# Designing a helical minibinder against PhnG

PhnG is a component of C-P lyase, the machinery that bacteria use to break down phosphonates. Our target is the version from Eggerthellaceae, possibly just one domain of it.

Target sequence: MNRKERTRILVEGSRKVLSRMACEAEQLYAVAMVREPTEELVMLKVREGAQCSLFYLGEALMTSCAVRIGGAHGYGMVLGEDRKKARDLAIVDAVYAVGGNEILLLAWEEMLEEERQRLAEAEQKRAEALLRTQVDFSTMEV

Starting design, a 90-residue minibinder: GKEIIKLLLEFMKDLFKDLDFDDKDLELFVFLLKRLAKDSDDSLVDIARKFLRIFYKFVKNHGPDPEELEKVKEELKKLLEKLEELEKKN

Co-folded model of the target and the binder:
Amino acid sequence: MNRKERTRILVEGSRKVLSRMACEAEQLYAVAMVREPTEELVMLKVREGAQCSLFYLGEALMTSCAVRIGGAHGYGMVLGEDRKKARDLAIVDAVYAVGGNEILLLAWEEMLEEERQRLAEAEQKRAEALLRTQVDFSTMEV
Amino acid sequence: GKEIIKLLLEFMKDLFKDLDFDDKDLELFVFLLKRLAKDSDDSLVDIARKFLRIFYKFVKNHGPDPEELEKVKEELKKLLEKLEELEKKN
Repeated sequence: MNRKERTRILVEGSRKVLSRMACEAEQLYAVAMVREPTEELVMLKVREGAQCSLFYLGEALMTSCAVRIGGAHGYGMVLGEDRKKARDLAIVDAVYAVGGNEILLLAWEEMLEEERQRLAEAEQKRAEALLRTQVDFSTMEV
Repeated sequence: GKEIIKLLLEFMKDLFKDLDFDDKDLELFVFLLKRLAKDSDDSLVDIARKFLRIFYKFVKNHGPDPEELEKVKEELKKLLEKLEELEKKN
């Protein structure tokens, strides 16, 4: 799977999955901090109209981190104040960027696929529960 | 339980020797097996199934020609059947 989907799964999925991957990475690699986990207010901007004007909508608290493994950089960013999650995301990202450890990455792809399945099943169950609570108002119009 | 892990390790070591794979790769598979066994609510057979799937993908990428790969696949199926039978008897 690609970087975008991997990041989505790790951000939306169980903290346990991300923490395990980061822990395994730290046992196998020397991780150097490039930028310590840092909370920032990030301006939210939207482009509007054909003129591509930028409009300020507000601010979001984000936590970001950057690390290096060998010659490769990894980056993590999360909504809110969560230094460990930002760091763990950066570590996992750096392992994928450095490459070369096929066995670890094969195992991580299995964990990510399982988590993707779990997220899809949870979304399906939530959608089904919402449908069960719907009321048919057509019989009540009279 | 411990008997299933022992069988997986013995099978893996034998296959690595036959395919002339690096001892460094063997160490990583032992590491992964320990992680899968330690932190899972799954049965030992389900853990073995996950482990063997990862192992097969590795062998497929670095291992034998298609004919030998098919033989490895059949050996993995037989091992998994043996592990399933062992779990039922114990």

The site is mostly helical. One stretch of the target presents K16, R20, E24, Q27 and L28, while another presents E102, I103, L104, L106, A107, E110, M111 and E114. The starting binder meets this mix of greasy and charged side chains with its second and third helices.

All structures and binding effects here come from computer prediction, not from measurements at the bench. Each variant is built on the best design so far and compared with it, and substitutions always refer to the binder.

## 1. I54A

How does I54A stack up against the starting design on predicted binding? Far behind it.

The binder's I54, in helix 3, rests against the target's L106, A107 and E110. With alanine there, the model cannot place the binder reliably. Cutting the side chain back to a methyl group probably leaves this part of the interface underfilled, so I54 stays.

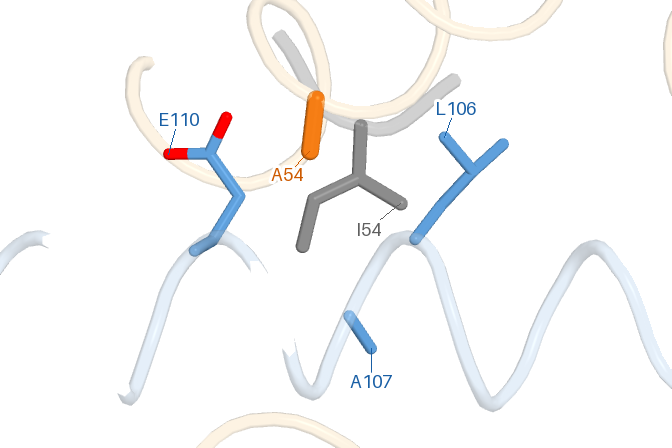
I54A laid onto the earlier design's pose near target L106, A107 and E110, with the old side chain gray, the new one orange and target residues blue. The close-ups each come from a single predicted structure, whose polar contacts are dashed; the text follows the consensus of the predictions, so the two can differ.

## 2. L32D/R53L

Should L32D/R53L be expected to gain binding? No, it is predicted to lose a great deal.

The binder's L32, in helix 2, touches the target's I103 and A107, and R53, in helix 3, forms a salt bridge with the target's E110. The variant has no dependable binding arrangement. It puts a charge against a hydrophobic patch and removes the partner of an acid. Either could be responsible, and neither substitution is kept.

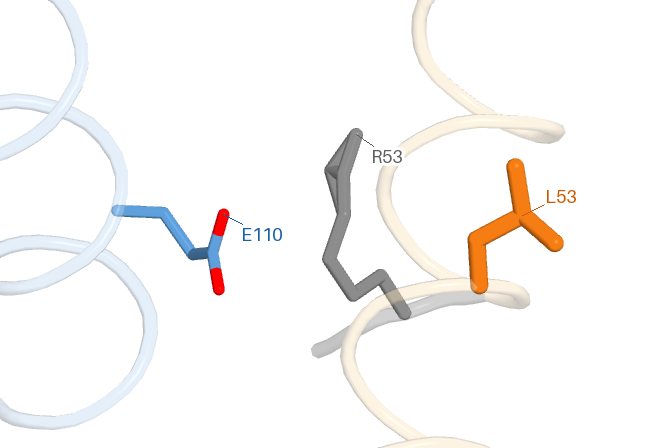
R53L laid onto the earlier design's pose beside target E110.

## 3. L32Y/D39Q

Is predicted binding up, down or flat after L32Y/D39Q? Sharply down.

The binder's D39, in helix 2, originally lies against the target's R20, with a backbone hydrogen bond between them. After the substitutions, the binder's position is too uncertain to read contacts from. Tyrosine may be too bulky for the space L32 fills, but glutamine also removes a negative charge near R20. The two effects cannot be separated, and the starting design stands.

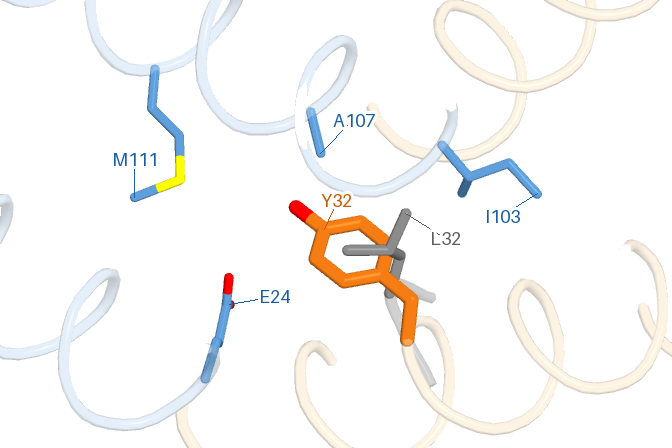
L32Y with target E24, I103, A107 and M111.

## 4. I54V

Where does I54V stand against the starting design in predicted binding? Ahead of it.

Valine keeps isoleucine's contacts with the target's L106, A107 and E110, and the binder's L36 now reaches the target's R20. Valine is one carbon smaller but still branched. It plausibly lets the helices settle closer while filling space that alanine leaves empty. This becomes the best design so far.

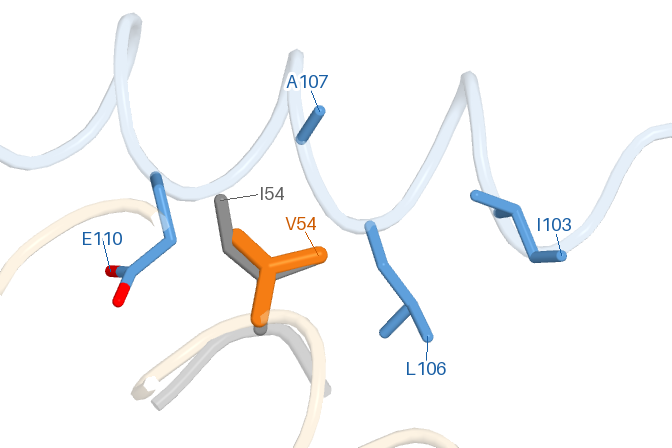
I54V with target I103, L106, A107 and E110.

## 5. L7K

Does the model make L7K a gain-of-binding variant? No, it loses binding.

Position 7 is in the binder's first helix, and neither leucine nor lysine makes a lasting contact with the target. Elsewhere, the binder's D39 gains a backbone hydrogen bond to the target's R20, while L36 loses touch with that arginine. These shifts do not clearly explain the loss. Lysine might disturb the binder's own core, and L7 is retained.

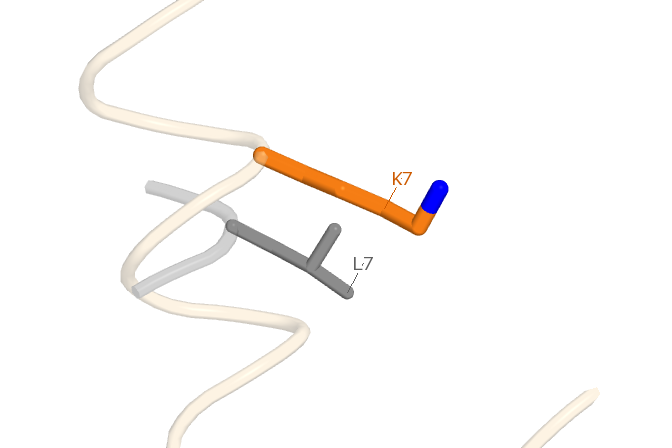
L7K, with no target residue close enough to be drawn.

## 6. R35N/E68T

Up, down or flat: where does modelled binding go after R35N/E68T? Up.

In helix 2, the binder's R35 forms a salt bridge with the target's E24. Asparagine stays against E24 and makes a hydrogen bond instead, while the binder's L36 slips away from the target's R20. Position 68, in helix 4, has no regular target contact before or after.

A short, neutral side chain may suit a spot where the acidic E24 has the positive R20 as a neighbor. Still, E68T could contribute indirectly, so neither substitution gets the credit alone. Both are carried forward with I54V.

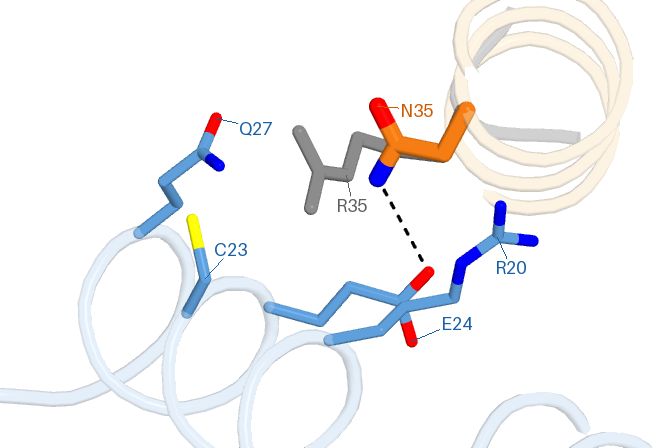
R35N with target R20, C23, E24 and Q27.

## 7. L36Y/R53Q

How does L36Y/R53Q compare with the best design so far on predicted binding? It falls behind.

The binder's L36, in helix 2, only grazes the target's R20, and tyrosine makes similarly faint contact with A107 and M111. Meanwhile, glutamine at binder position 53 gives up the salt bridge to the target's E110 and hardly reaches it. Losing a charge pair for so little new packing is a plausible explanation, though neither substitution is isolated. Both are dropped.

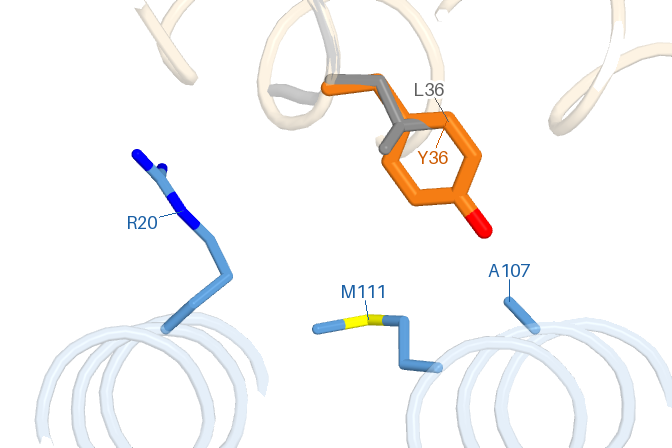
L36Y with target R20, A107 and M111.

## 8. F31W

Should F31W count as a predicted gain in binding? No, it is a loss.

The binder's F31, in helix 2, lies across the target's E24, Q27 and L28. Tryptophan keeps those contacts, reaches L104 and hydrogen bonds to Q27. The binder's N35 also gains a backbone hydrogen bond to the target's R20.

However, the binder's L28 loses the target's L28, and its L32 loses the target's I103 and L104. The larger ring seems to improve its own contacts by prying neighboring leucines off the hydrophobic surface. F31 stays.

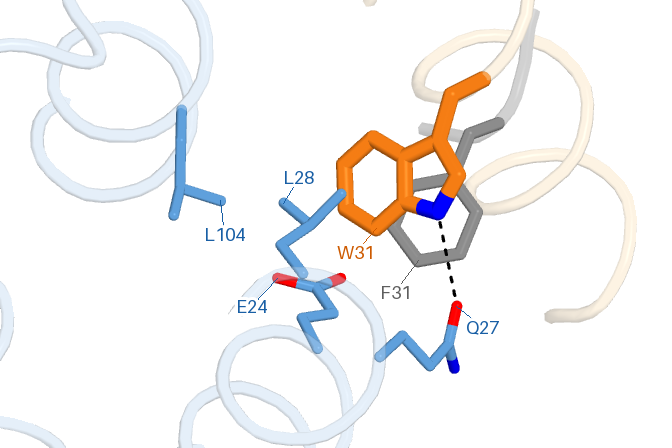
F31W with target E24, Q27, L28 and L104.

## 9. K50L

Does computed binding rise, fall or hold after K50L? It falls a long way.

The binder's K50, in helix 3, forms a salt bridge with the target's E114. Leucine offers that acid neither a charge nor a hydrogen bond, and the model no longer settles on a credible complex. This suggests that the polar tip of lysine matters, and K50 is kept.

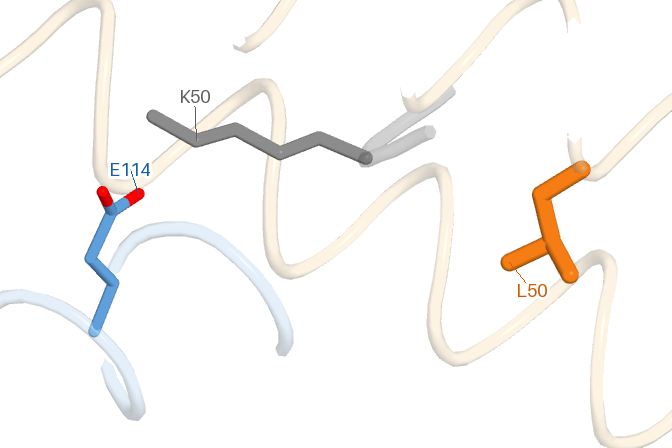
K50L laid onto the earlier design's pose beside target E114.

## 10. K57A

How does K57A measure up to the best design so far in predicted binding? Far below it.

The binder's K57, in helix 3, leans on the target's L106 and forms a salt bridge with E110. Alanine still touches L106 but cannot pair with the acid. Across the interface, the binder's L32 loses the target's L104, and N35 loses its hydrogen bond to E24.

The binder's D42 does move away from the like-charged target E114, but that evidently fails to compensate. The K57 salt bridge probably helps hold the whole binder in position, so the lysine remains.

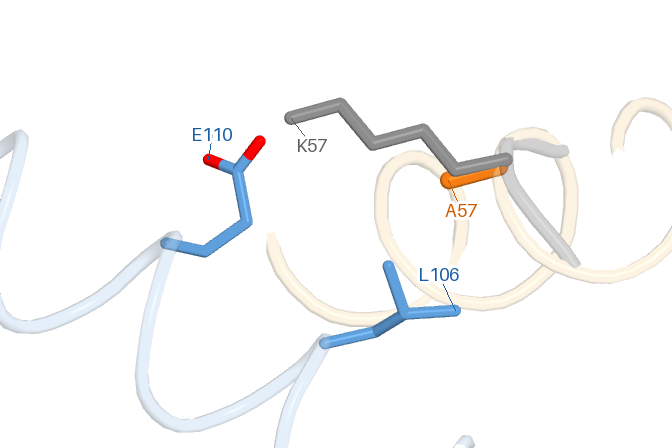
K57A with target L106 and E110.

## 11. L32A

Is L32A predicted to gain binding? No, it loses heavily.

In the best design so far, the binder's L32 sits against the target's I103 and L104. Alanine leaves no convincing placement for the binder. Unlike the earlier paired substitutions, this one isolates position 32, and it suggests that leucine's hydrophobic bulk is needed here. L32 stays.

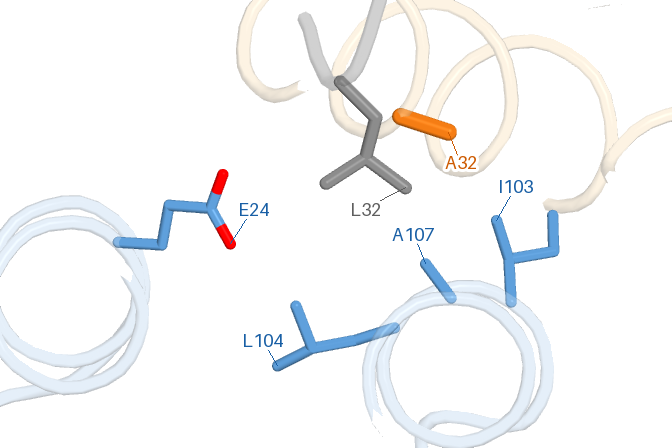
L32A laid onto the earlier design's pose near target E24, I103, L104 and A107.

## 12. K50Y

Up, down or flat for predicted binding after K50Y? Essentially flat.

Tyrosine gives up the salt bridge to the target's E114, but lies against A107, E110 and M111 and hydrogen bonds to the backbone of A107. The binder's R53 takes over the pairing with E114. Among other shifts, the binder's F58 gains the target's L106 as K57 loses it.

These replacements may explain why tyrosine is tolerated where leucine is not. With no clear gain, the design keeps K50.

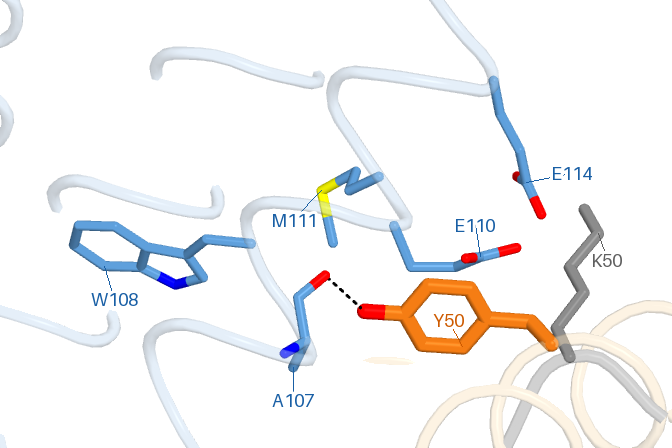
K50Y with target A107, W108, E110, M111 and E114.

## 13. L36H

How does L36H stack up against the best design so far on modelled binding? It comes out ahead.

Where the binder's leucine just brushes the target's R20, histidine sits against both R20 and M111 and hydrogen bonds to E24. Other binder residues gain contacts too: F16 with the target's I103, L28 with L104, and L32 with E24.

A compact, polar ring seems well matched to this boundary between charged and greasy surface. Tyrosine made only faint contacts here, although it came paired with R53Q. L36H is carried forward.

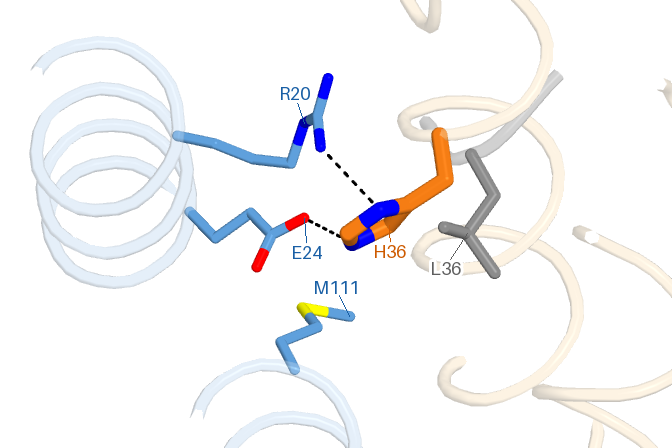
L36H with target R20, E24 and M111.

## 14. K50L

With H36 in place, should K50L be expected to gain binding? No, the predicted loss is again large.

This time the contacts can be read. Leucine touches the target's E110 and M111, but the salt bridge to E114 is gone. The binder's K57 gains packing against E110, while its F16 and L28 lose the target's I103 and L104, respectively.

Greasy contact alone apparently cannot replace a polar interaction here, whether lysine's salt bridge or tyrosine's hydrogen bond. K50 stays.

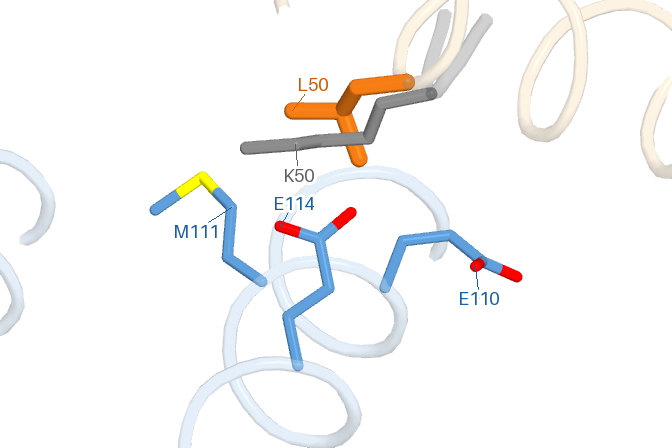
K50L with target E110, M111 and E114.

## 15. H62S

Is expected binding up, down or flat after H62S? About flat.

The binder's H62, in helix 3, hydrogen bonds to the target's E102, whereas serine makes no consistent target contact. That bond appears dispensable, perhaps because it lies at the edge of the site, where water competes for it. Serine brings no clear advantage, so H62 remains.

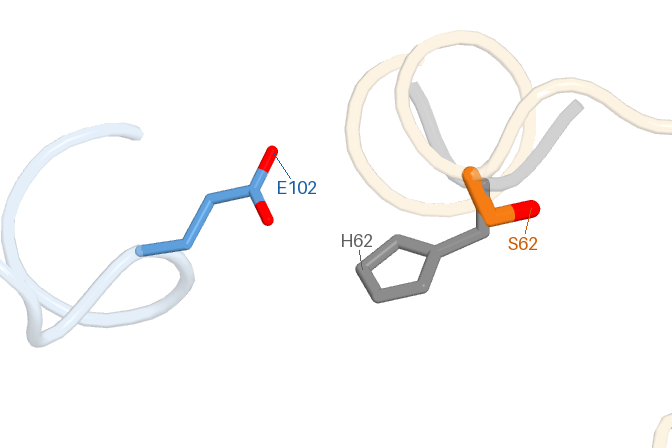
H62S with target E102.

## 16. V54A

Where does V54A land against the best design so far in predicted binding? A long way behind.

The binder's V54 contacts the target's L106, A107 and E110. As in the starting design, alanine here leaves the binder without a trustworthy placement. The pattern suggests a narrow size preference: isoleucine is workable, valine fits better and alanine is too small. V54 is kept.

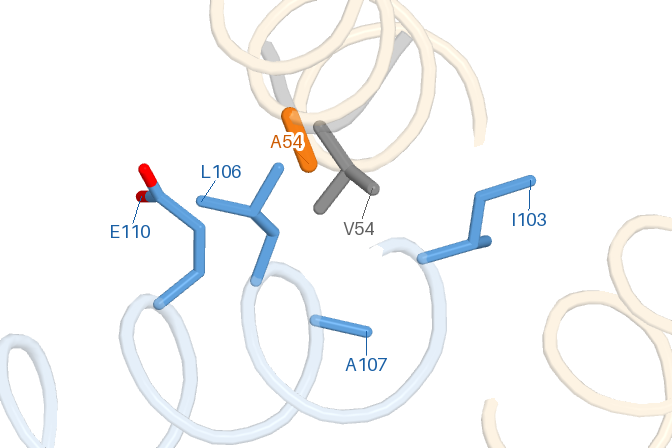
V54A with target I103, L106, A107 and E110.

## What this target wants from a binder

The best design overall comes from variant 13 and carries R35N/L36H/I54V/E68T. It is predicted to bind far better than the starting design, and its interface is modelled with confidence.

Final sequence: GKEIIKLLLEFMKDLFKDLDFDDKDLELFVFLLKNHAKDSDDSLVDIARKFLRVFYKFVKNHGPDPETLEKVKEELKKLLEKLEELEKKN

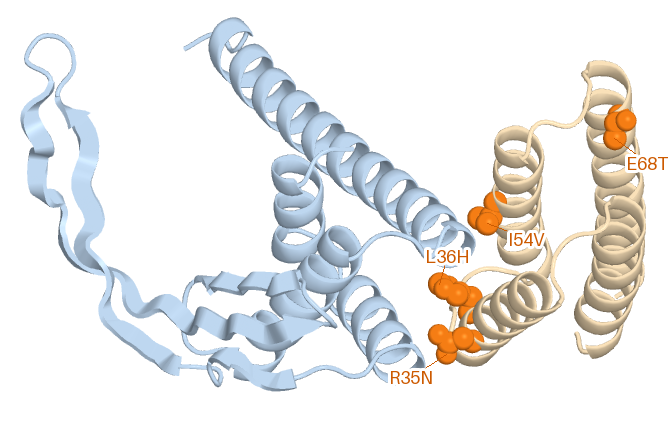
The final complex, with the target pale blue, the binder pale orange and the side chains that differ from the start shown as orange spheres.

The predictions favor a snug hydrophobic center over the target's I103, L104, L106 and A107. Leucine at binder position 32 and valine at 54 carry this region, with L28, F29 and F58 alongside, though those neighbors were not varied. Position 31 does better with phenylalanine than with tryptophan.

Around that center, the predictions favor polar partners for the target's acids. The binder's K57 pairs with E110, as does R53, which was never changed alone. Position 50 needs either lysine to meet E114 or a tyrosine that finds a hydrogen bond of its own. Histidine suits position 36, between the target's R20, E24 and M111. N35 and T68 are supported only as a pair, and H62 can give way to serine.

The predictions argue against alanine at binder positions 32, 54 or 57, leucine at 50 and lysine at 7, even though that position is off the interface. They also warn against larger side chains that gain contacts by displacing their neighbors from the hydrophobic center.